Mutations in a nanobody against an HTH arsR-type protein

The target is an HTH arsR-type domain-containing protein from Nitrososphaera, possibly a single domain of it.

Target sequence: MKGTLDSITASSKWIEQTLSSKVRIRILVFLAANRGRAFSRYKISSATNVSAKEVSKHMKILVEAKLVKTVSGGVMLYSFDEGELALLFAEFLRRCVS

Starting nanobody, numbered sequentially along the chain: QVQLVESGGGLVQAGGSLRLSCAASGSTFVIDRSGWYRQAPGKERELVAAIENDGTINYADSVKGRFTISRDNAKNTVYLQMNSLKPEDTAVYYCNFKVFIPDGGEYRRGEYWGKGTPVTVSS

Modelled complex:
């Protein structure tokens, strides 16, 4: 990214937008711990004890952040993303518990 | 639980065209990603083209502008139109599907490969 100030500002906004909610982090951790699986919002809702409506709100943010991907085929599924950013984030989470 | 059937390979002269098809069948699944890889003798298998669930398409640099990937979701089929073929395109072409399969209220990942279809481009 060109312009060092613009890079730093963009990174700060991303962090504040993405990681500012305990509930959103709980959902994110659930998906990271279950990489290779995909879930409907209703299954995420029951697994994380978050209403399906709130799950949908958090999913929009996590998908925009490239930490979660959607997979459509008659139902909307969510899975932890497999892009470089998501994989680095999953490794970060793994090290936080060790 | 998912079977892939490839077709469309063969021998063609340089400058010619071929169209590969790959149909996936079996129990219920959701396609996450489908595409084509190739492997020439003595080389590693390389990505040729892939199409994501959301329609995003990626091509290897060596085939951009000559090859076109497309799909028919109703038939669970992916296609590769190969134009302006060159001798260096000679390889066995493999279709690949990454899918999610229902498993007890959630979906698990599956990955499936075709048996391969030889393509030979003569000069």
């Amino acid at each position: 990214m060109k312009g060092t100030l613009d890079s730093i500002t963009a990174s700060s906004k991303w962090i504040e937008q993405t990681l500012s909610s305990k509930v959103r982090i709980r959902i994110l951790v659930f998906l990271a711990a279950n990489r290779g699986r995909a879930f409907s919002r209703y299954k995420i809702s029951s697994a994380t004890n978050v209403s399906a409506k709130e799950v949908s709100k958090h999913m929009k943010i996590l998908v925009e952040a490239k930490l979660v991907k959607t997979v459509s085929g008659g139902v909307m599924l969510y899975s932890f993303d497999e892009g470089e950013l998501a994989l680095l984030f999953a490794e970060f989470l793994r090290r936080c518990v060790s | 639980q998912v079977q892939l059937v490839e077709s469309g390979g063969g021998l063609v002269q340089a400058g010619g065209s071929l169209r590969l098809s790959c149909a996936a069948s079996g129990s219920t699944f959701v396609i996450d990603r489908s595409g084509w890889y190739r492997q020439a003798p003595g080389k590693e298998r390389e990505l040729v083209a892939a199409i994501e669930n959301d329609g995003t398409i990626n091509y290897a640099d060596s085939v951009k502008g000559r090859f076109t990937i497309s799909r028919d979701n109703a038939k669970n089929t992916v296609y590769l139109q190969m134009n302006s073929l060159k001798p260096e395109d000679t390889a066995v072409y493999y279709c690949n599907f990454k899918v999610f399969i229902p498993d007890g209220g959630e979906y698990r990942r599956g990955e499936y490969w075709g048996k391969g279809t030889p393509v030979t481009v003569s000069s």

All structures and binding effects described here come from computer modelling, not from measurement.

The first mutant, Tyr107Gln/Arg109Asn, alters the nanobody's CDR3. Tyr107 contacts target Ala38 and Leu77, while Arg109 bonds to the backbone of target Gly36 and forms a salt bridge with Glu82. Predicted affinity decreases sharply, and no reliable complex emerges. Losing the ring, the charge or both may be responsible.

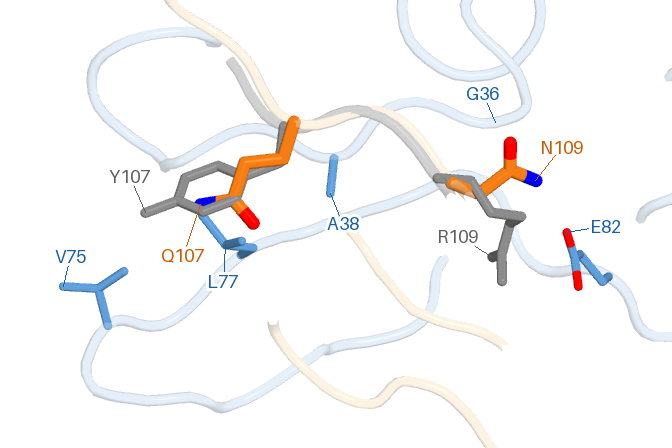
Tyr107Gln/Arg109Asn near target Gly36, Ala38, Leu77 and Glu82, with old side chains gray, new ones orange and target residues blue. These views use one predicted model apiece and draw its polar contacts as dashes; the discussion ignores those that don't recur across predictions.

Asp32Tyr/Arg108Trp replaces a CDR1 aspartate paired with target Lys69 and a CDR3 arginine resting on target Arg37. This is a much poorer predicted binder, with no dependable pose. The aromatic rings may be too bulky, and tyrosine cannot supply the salt bridge.

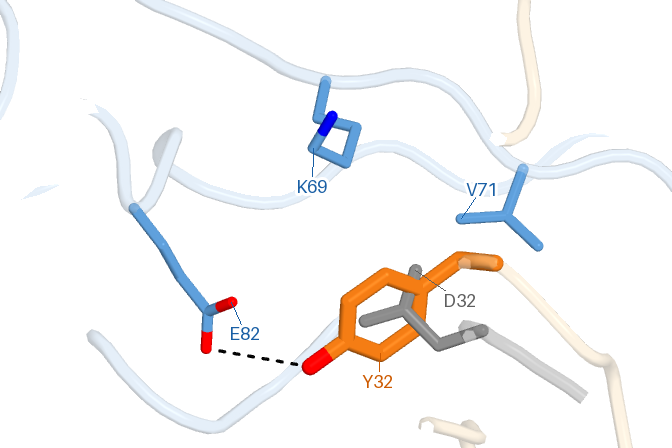
Asp32Tyr with target Lys69, Val71 and Glu82.

Glu106Gly removes a CDR3 side chain that lies against target Arg37 and Phe39 and forms a salt bridge with the former. The mutation is predicted to be helpful, and this becomes the best design so far. Gly106 only grazes the target, but nanobody Asp103 gains a backbone hydrogen bond to target Arg37. A smaller residue may let the loop settle more comfortably, outweighing the lost charge pair.

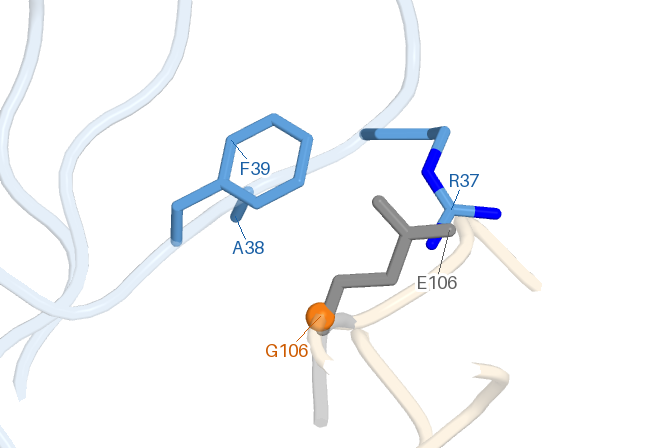
Glu106Gly with target Arg37, Ala38 and Phe39.

With Gly106 in place, Gly105Val/Tyr107Leu changes a glycine just brushing target Phe39 and Lys43, and the tyrosine lying on target Ala38 and Leu77. Predicted affinity falls steeply. Val105 adds little contact, Leu107 no longer packs against Ala38, and Asp103 loses its new hydrogen bond. Weaker packing is a plausible cause, though either mutation could contribute.

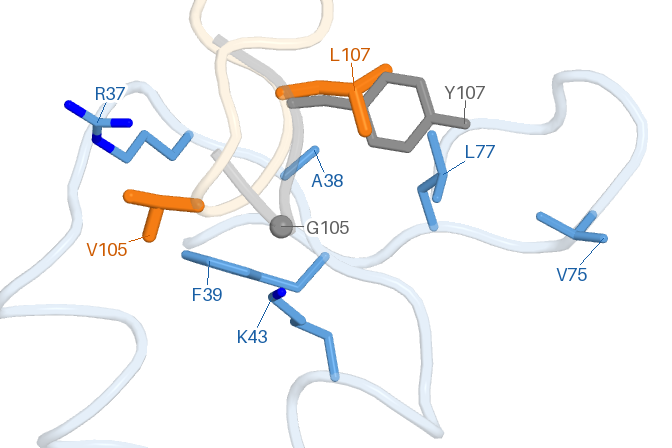
Gly105Val/Tyr107Leu with target Arg37, Ala38, Phe39, Lys43 and Leu77.

In Val30Pro/Asp103Gly, the original CDR1 valine touches target Leu77, and the CDR3 aspartate holds target Arg37 by a salt bridge and a backbone hydrogen bond. The pair is predicted to be very harmful. Pro30 reaches target Gly73 as well as Leu77, but Gly103 makes no lasting contact. Nanobody Gly104 takes up a backbone bond to Arg37, which probably cannot replace the charge pairing.

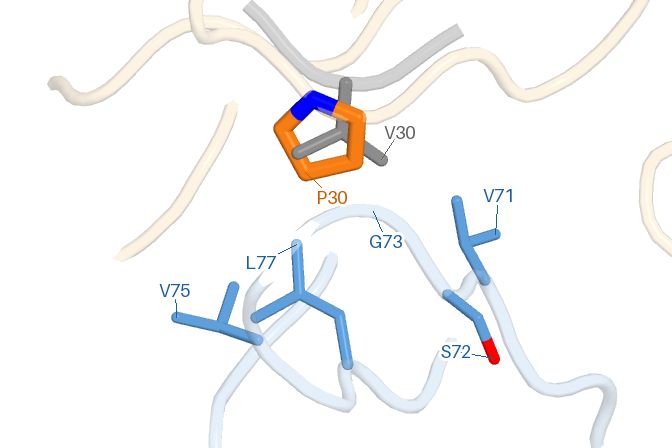
Val30Pro with target Val71, Ser72, Gly73 and Leu77.

Asp32Tyr/Gly106Phe puts rings in place of the partner of target Lys69 and the glycine skimming target Arg37, Ala38 and Phe39. The mutant is a far poorer predicted binder and finds no convincing pose. Asp32Tyr has now accompanied this result twice, which casts suspicion on it, although crowding at 106 could also matter.

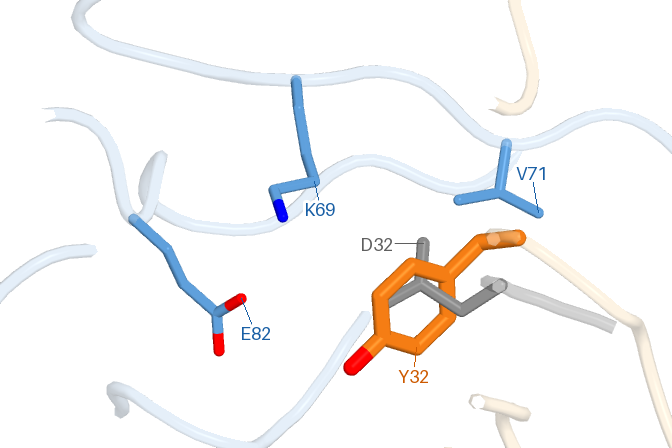
Asp32Tyr beside target Lys69, Val71 and Glu82.

Arg109Tyr exchanges the arginine that pairs with target Glu82, close to the like-charged Lys69. Predicted affinity decreases. Tyr109 keeps the backbone bond to target Gly36 and packs against it, but the Glu82 salt bridge disappears, as does that between nanobody Asp103 and target Arg37. Attraction to Glu82 seems to outweigh any repulsion from Lys69.

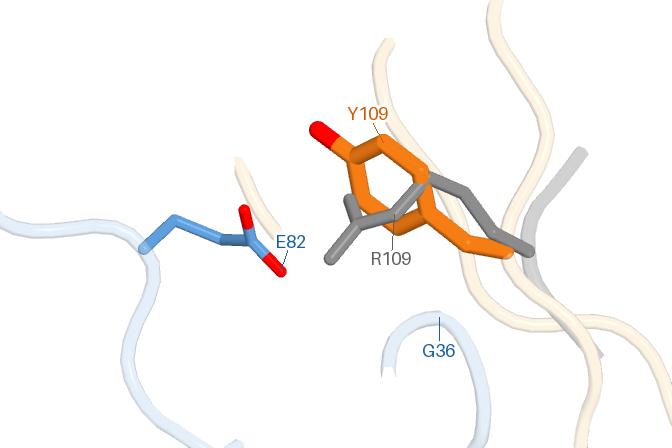
Arg109Tyr with target Gly36 and Glu82.

Asp103Ile places a hydrophobic side chain where aspartate pairs with target Arg37. The change is predicted to be harmful. Ile103 leans on Arg37 without the salt bridge or backbone hydrogen bond, suggesting that nonpolar contact is an inadequate substitute for an acid here.

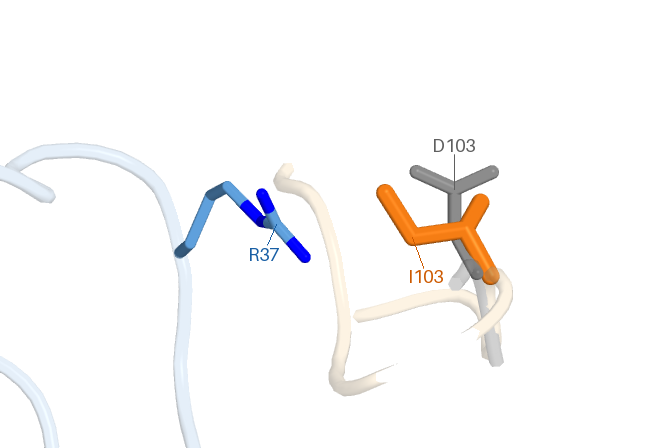
Asp103Ile with target Arg37.

Tyr107Leu, on its own, swaps the ring covering target Ala38 and Leu77 for a branched side chain. Predicted affinity drops greatly. The backbone bond to Ala38 and contact with Leu77 survive, but packing on Ala38 does not. This mutation therefore suffices for a large loss without Gly105Val, probably because leucine covers less of the surface than a flat ring.

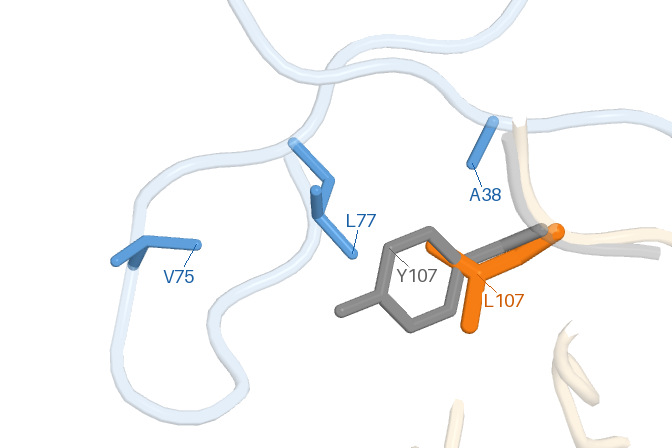
Tyr107Leu with target Ala38, Val75 and Leu77.

Phe100Arg/Gly104Val alters a CDR3 phenylalanine nestled against target Arg37, Ala38 and Val71, and a glycine at the edge of Arg37. The result is a much poorer predicted binder whose placement is uncertain. Arginine would bring positive charge to a partly hydrophobic patch beside Arg37, while valine may restrict the loop; the effects cannot be separated.

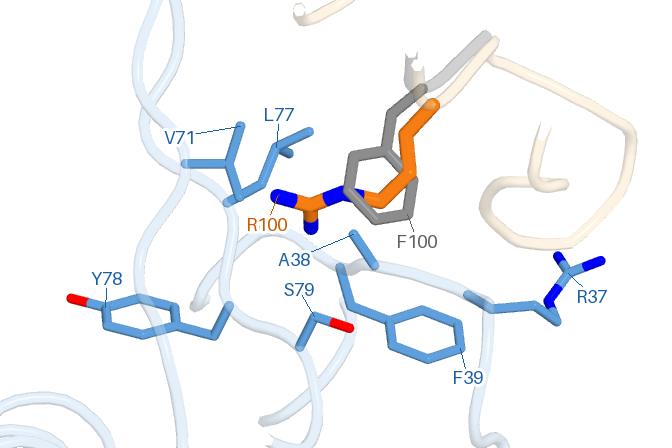
Phe100Arg, overlaid on the earlier design's pose, with target Arg37, Ala38, Val71 and neighbors.

Asn53Tyr enlarges a CDR2 residue that touches target Val71 and hydrogen-bonds to the backbone of Ser72. It is predicted to be strongly harmful. Tyr53 lies against target Thr70 and Val71 but loses the hydrogen bond, so this strand appears to suit a compact polar partner.

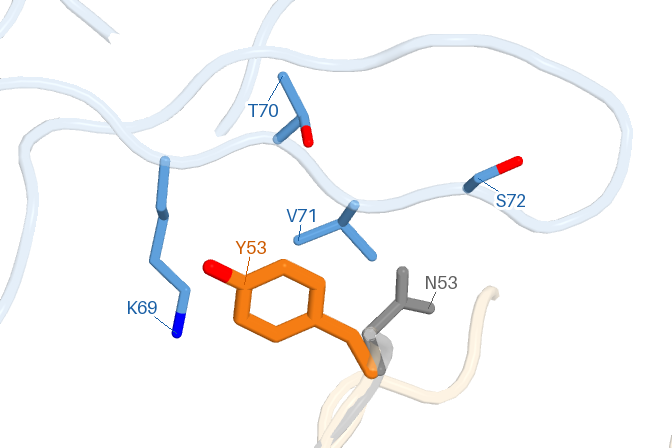
Asn53Tyr with target Lys69, Thr70, Val71 and Ser72.

Asp103Gln/Arg109Tyr neutralizes the partners of target Arg37 and Glu82 together. Predicted affinity decreases markedly. The backbone bonds to target Arg37 and Gly36 persist, but the salt bridges are gone. The loss exceeds that from Arg109Tyr alone, consistent with the charge at 103 mattering too.

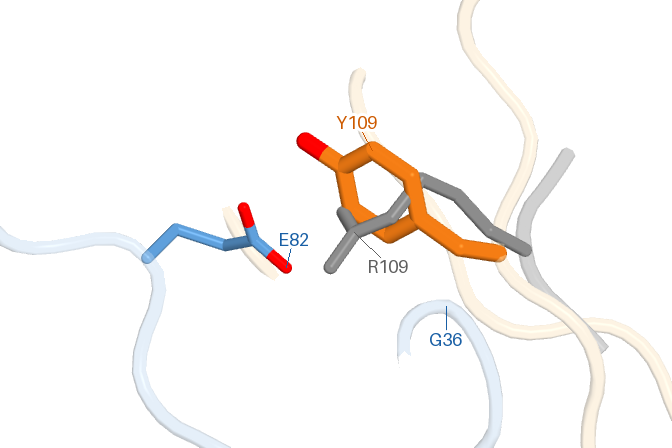
Arg109Tyr beside target Gly36 and Glu82.

Tyr107Ile introduces another aliphatic residue at the position contacting target Ala38 and Leu77. This mutant is a far poorer predicted binder, with no trustworthy pose. Taken with the leucine result, it suggests that hydrophobicity alone cannot replace the tyrosine's size and shape.

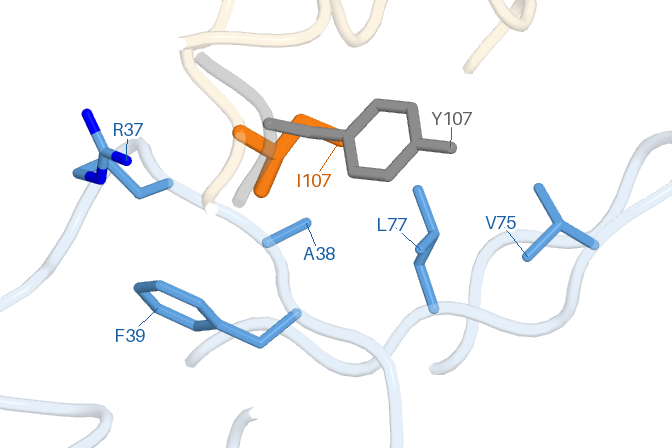
Tyr107Ile, overlaid on the earlier design's pose, with target Ala38, Val75, Leu77 and neighbors.

Gly105Glu/Arg108Leu changes residues that now make only glancing contact, Gly105 with target Phe39 and Lys43, and Arg108 with target Gly36 and Arg37. Predicted affinity increases, and both mutations join Gly106 in the best design so far. Leu108 packs against Arg37, Glu105 remains loosely placed near Lys43, and Asp103 gives up its backbone bond. A more negative loop may suit this basic patch, but neither mutation can be credited alone.

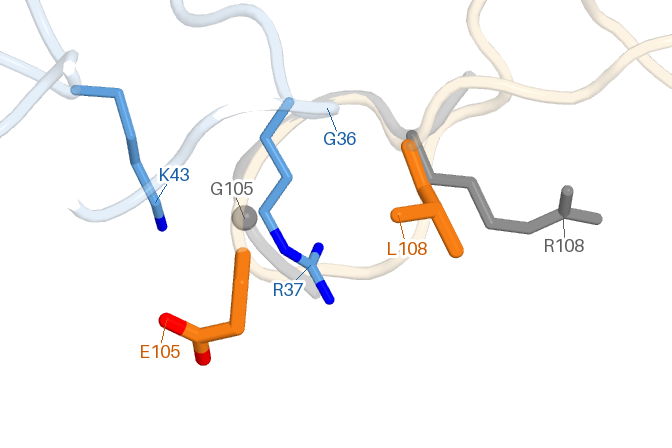
Gly105Glu/Arg108Leu with target Gly36, Arg37 and Lys43.

Gly106Ser/Gly110Val replaces two CDR3 glycines, the first lightly touching target Ala38 and Phe39 and the second making no steady contact. The mutant is a better predicted binder and is carried forward. Ser106 hydrogen-bonds to target Arg37 and packs on Phe39, and nanobody Glu105 now rests on target Lys43. These contacts may explain the gain, though Val110, still without a stable target contact, could help by stiffening the loop.

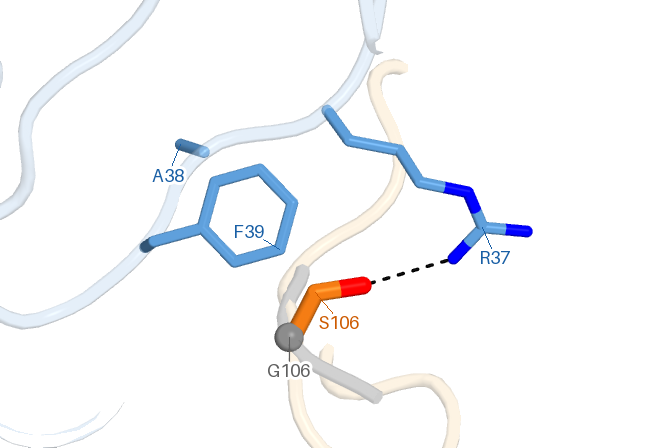
Gly106Ser with target Arg37, Ala38 and Phe39.

Asn53Ser/Ser106Thr shortens the residue bonded to target Ser72 and adds a methyl group to the one contacting target Arg37 and Phe39. Together they are predicted to be harmful. Ser53 bonds to the backbone of target Thr70 instead. Thr106 keeps the serine's contacts and reaches target Lys43, while Glu105 loses its packing there. Either rearrangement could account for the decline.

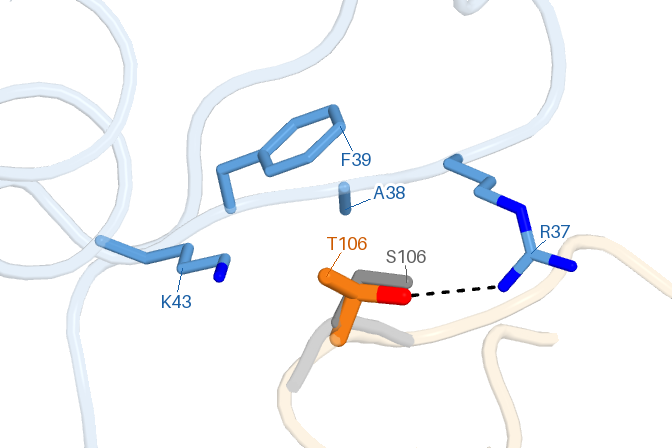
Ser106Thr with target Arg37, Ala38, Phe39 and Lys43.

Ser106Ile removes the hydroxyl from the residue hydrogen-bonded to target Arg37. Predicted affinity goes down. Ile106 packs against target Arg37, Phe39 and Lys43, but the hydrogen bond and the salt bridge from Asp103 are lost. As with the original glutamate, a larger residue here may interfere with how the loop meets Arg37.

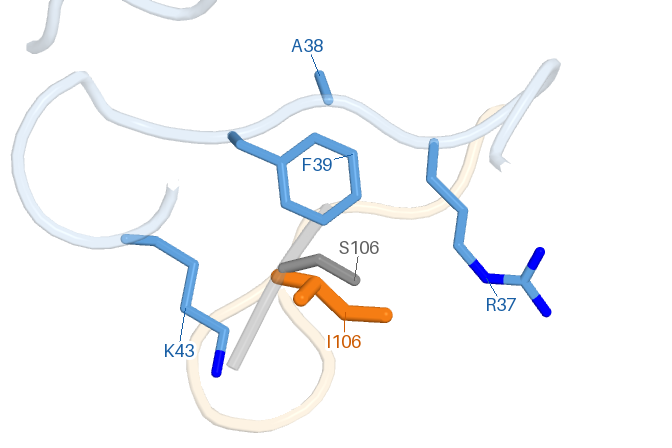
Ser106Ile with target Arg37, Ala38, Phe39 and Lys43.

Val30Asn/Asn53Tyr changes the valine now lying on target Val71 and Ser72, and the asparagine bonded to the Ser72 backbone. This is a much poorer predicted binder. Asn30 picks up a hydrogen bond to that backbone, while Tyr53 again settles on target Thr70 and Val71. Asn53Tyr caused a large loss alone and may do so here, leaving the effect of Val30Asn unresolved.

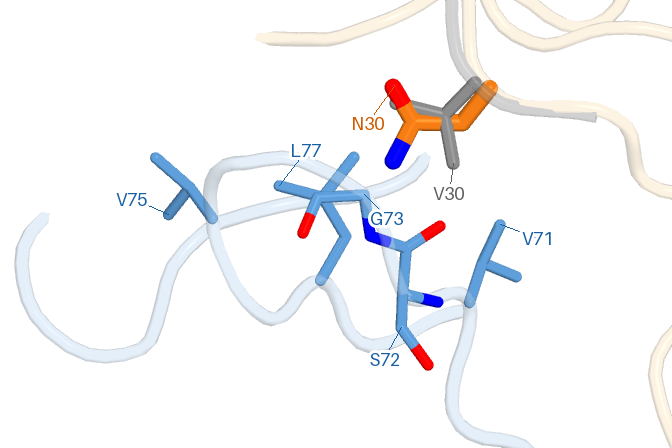
Val30Asn with target Val71, Ser72, Gly73 and Leu77.

The best design overall carries Gly105Glu/Glu106Ser/Arg108Leu/Gly110Val relative to the start. It is a far better predicted binder, with a confidently modelled interface in which Glu105 forms a salt bridge with target Lys43.

Final sequence: QVQLVESGGGLVQAGGSLRLSCAASGSTFVIDRSGWYRQAPGKERELVAAIENDGTINYADSVKGRFTISRDNAKNTVYLQMNSLKPEDTAVYYCNFKVFIPDGESYLRVEYWGKGTPVTVSS

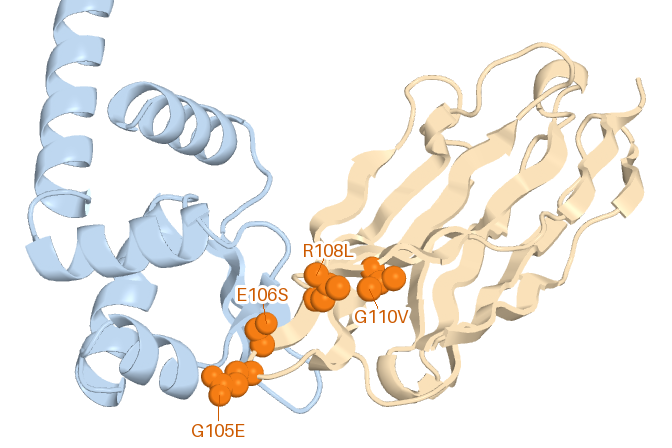
The final complex, with the target pale blue, the nanobody pale orange and side chains differing from the start as orange spheres.

For this target, the predictions favor a CDR3 that hydrogen-bonds to the backbone of target Gly36 and Ala38 and surrounds Arg37. The best-supported preferences in the nanobody are tyrosine at 107 over target Ala38 and Leu77, asparagine at 53 for the target Ser72 backbone, an acid at 103 for target Arg37, arginine at 109 for target Glu82, and a small residue such as serine at 106. Val30, Asp32, Phe100, Glu105, Leu108 and Val110 also belong to the favored design, though they were varied only in combination. The predictions argue against aliphatic replacements at 107, a bulky ring at 53, large side chains at 106, and neutral residues at 103 or 109.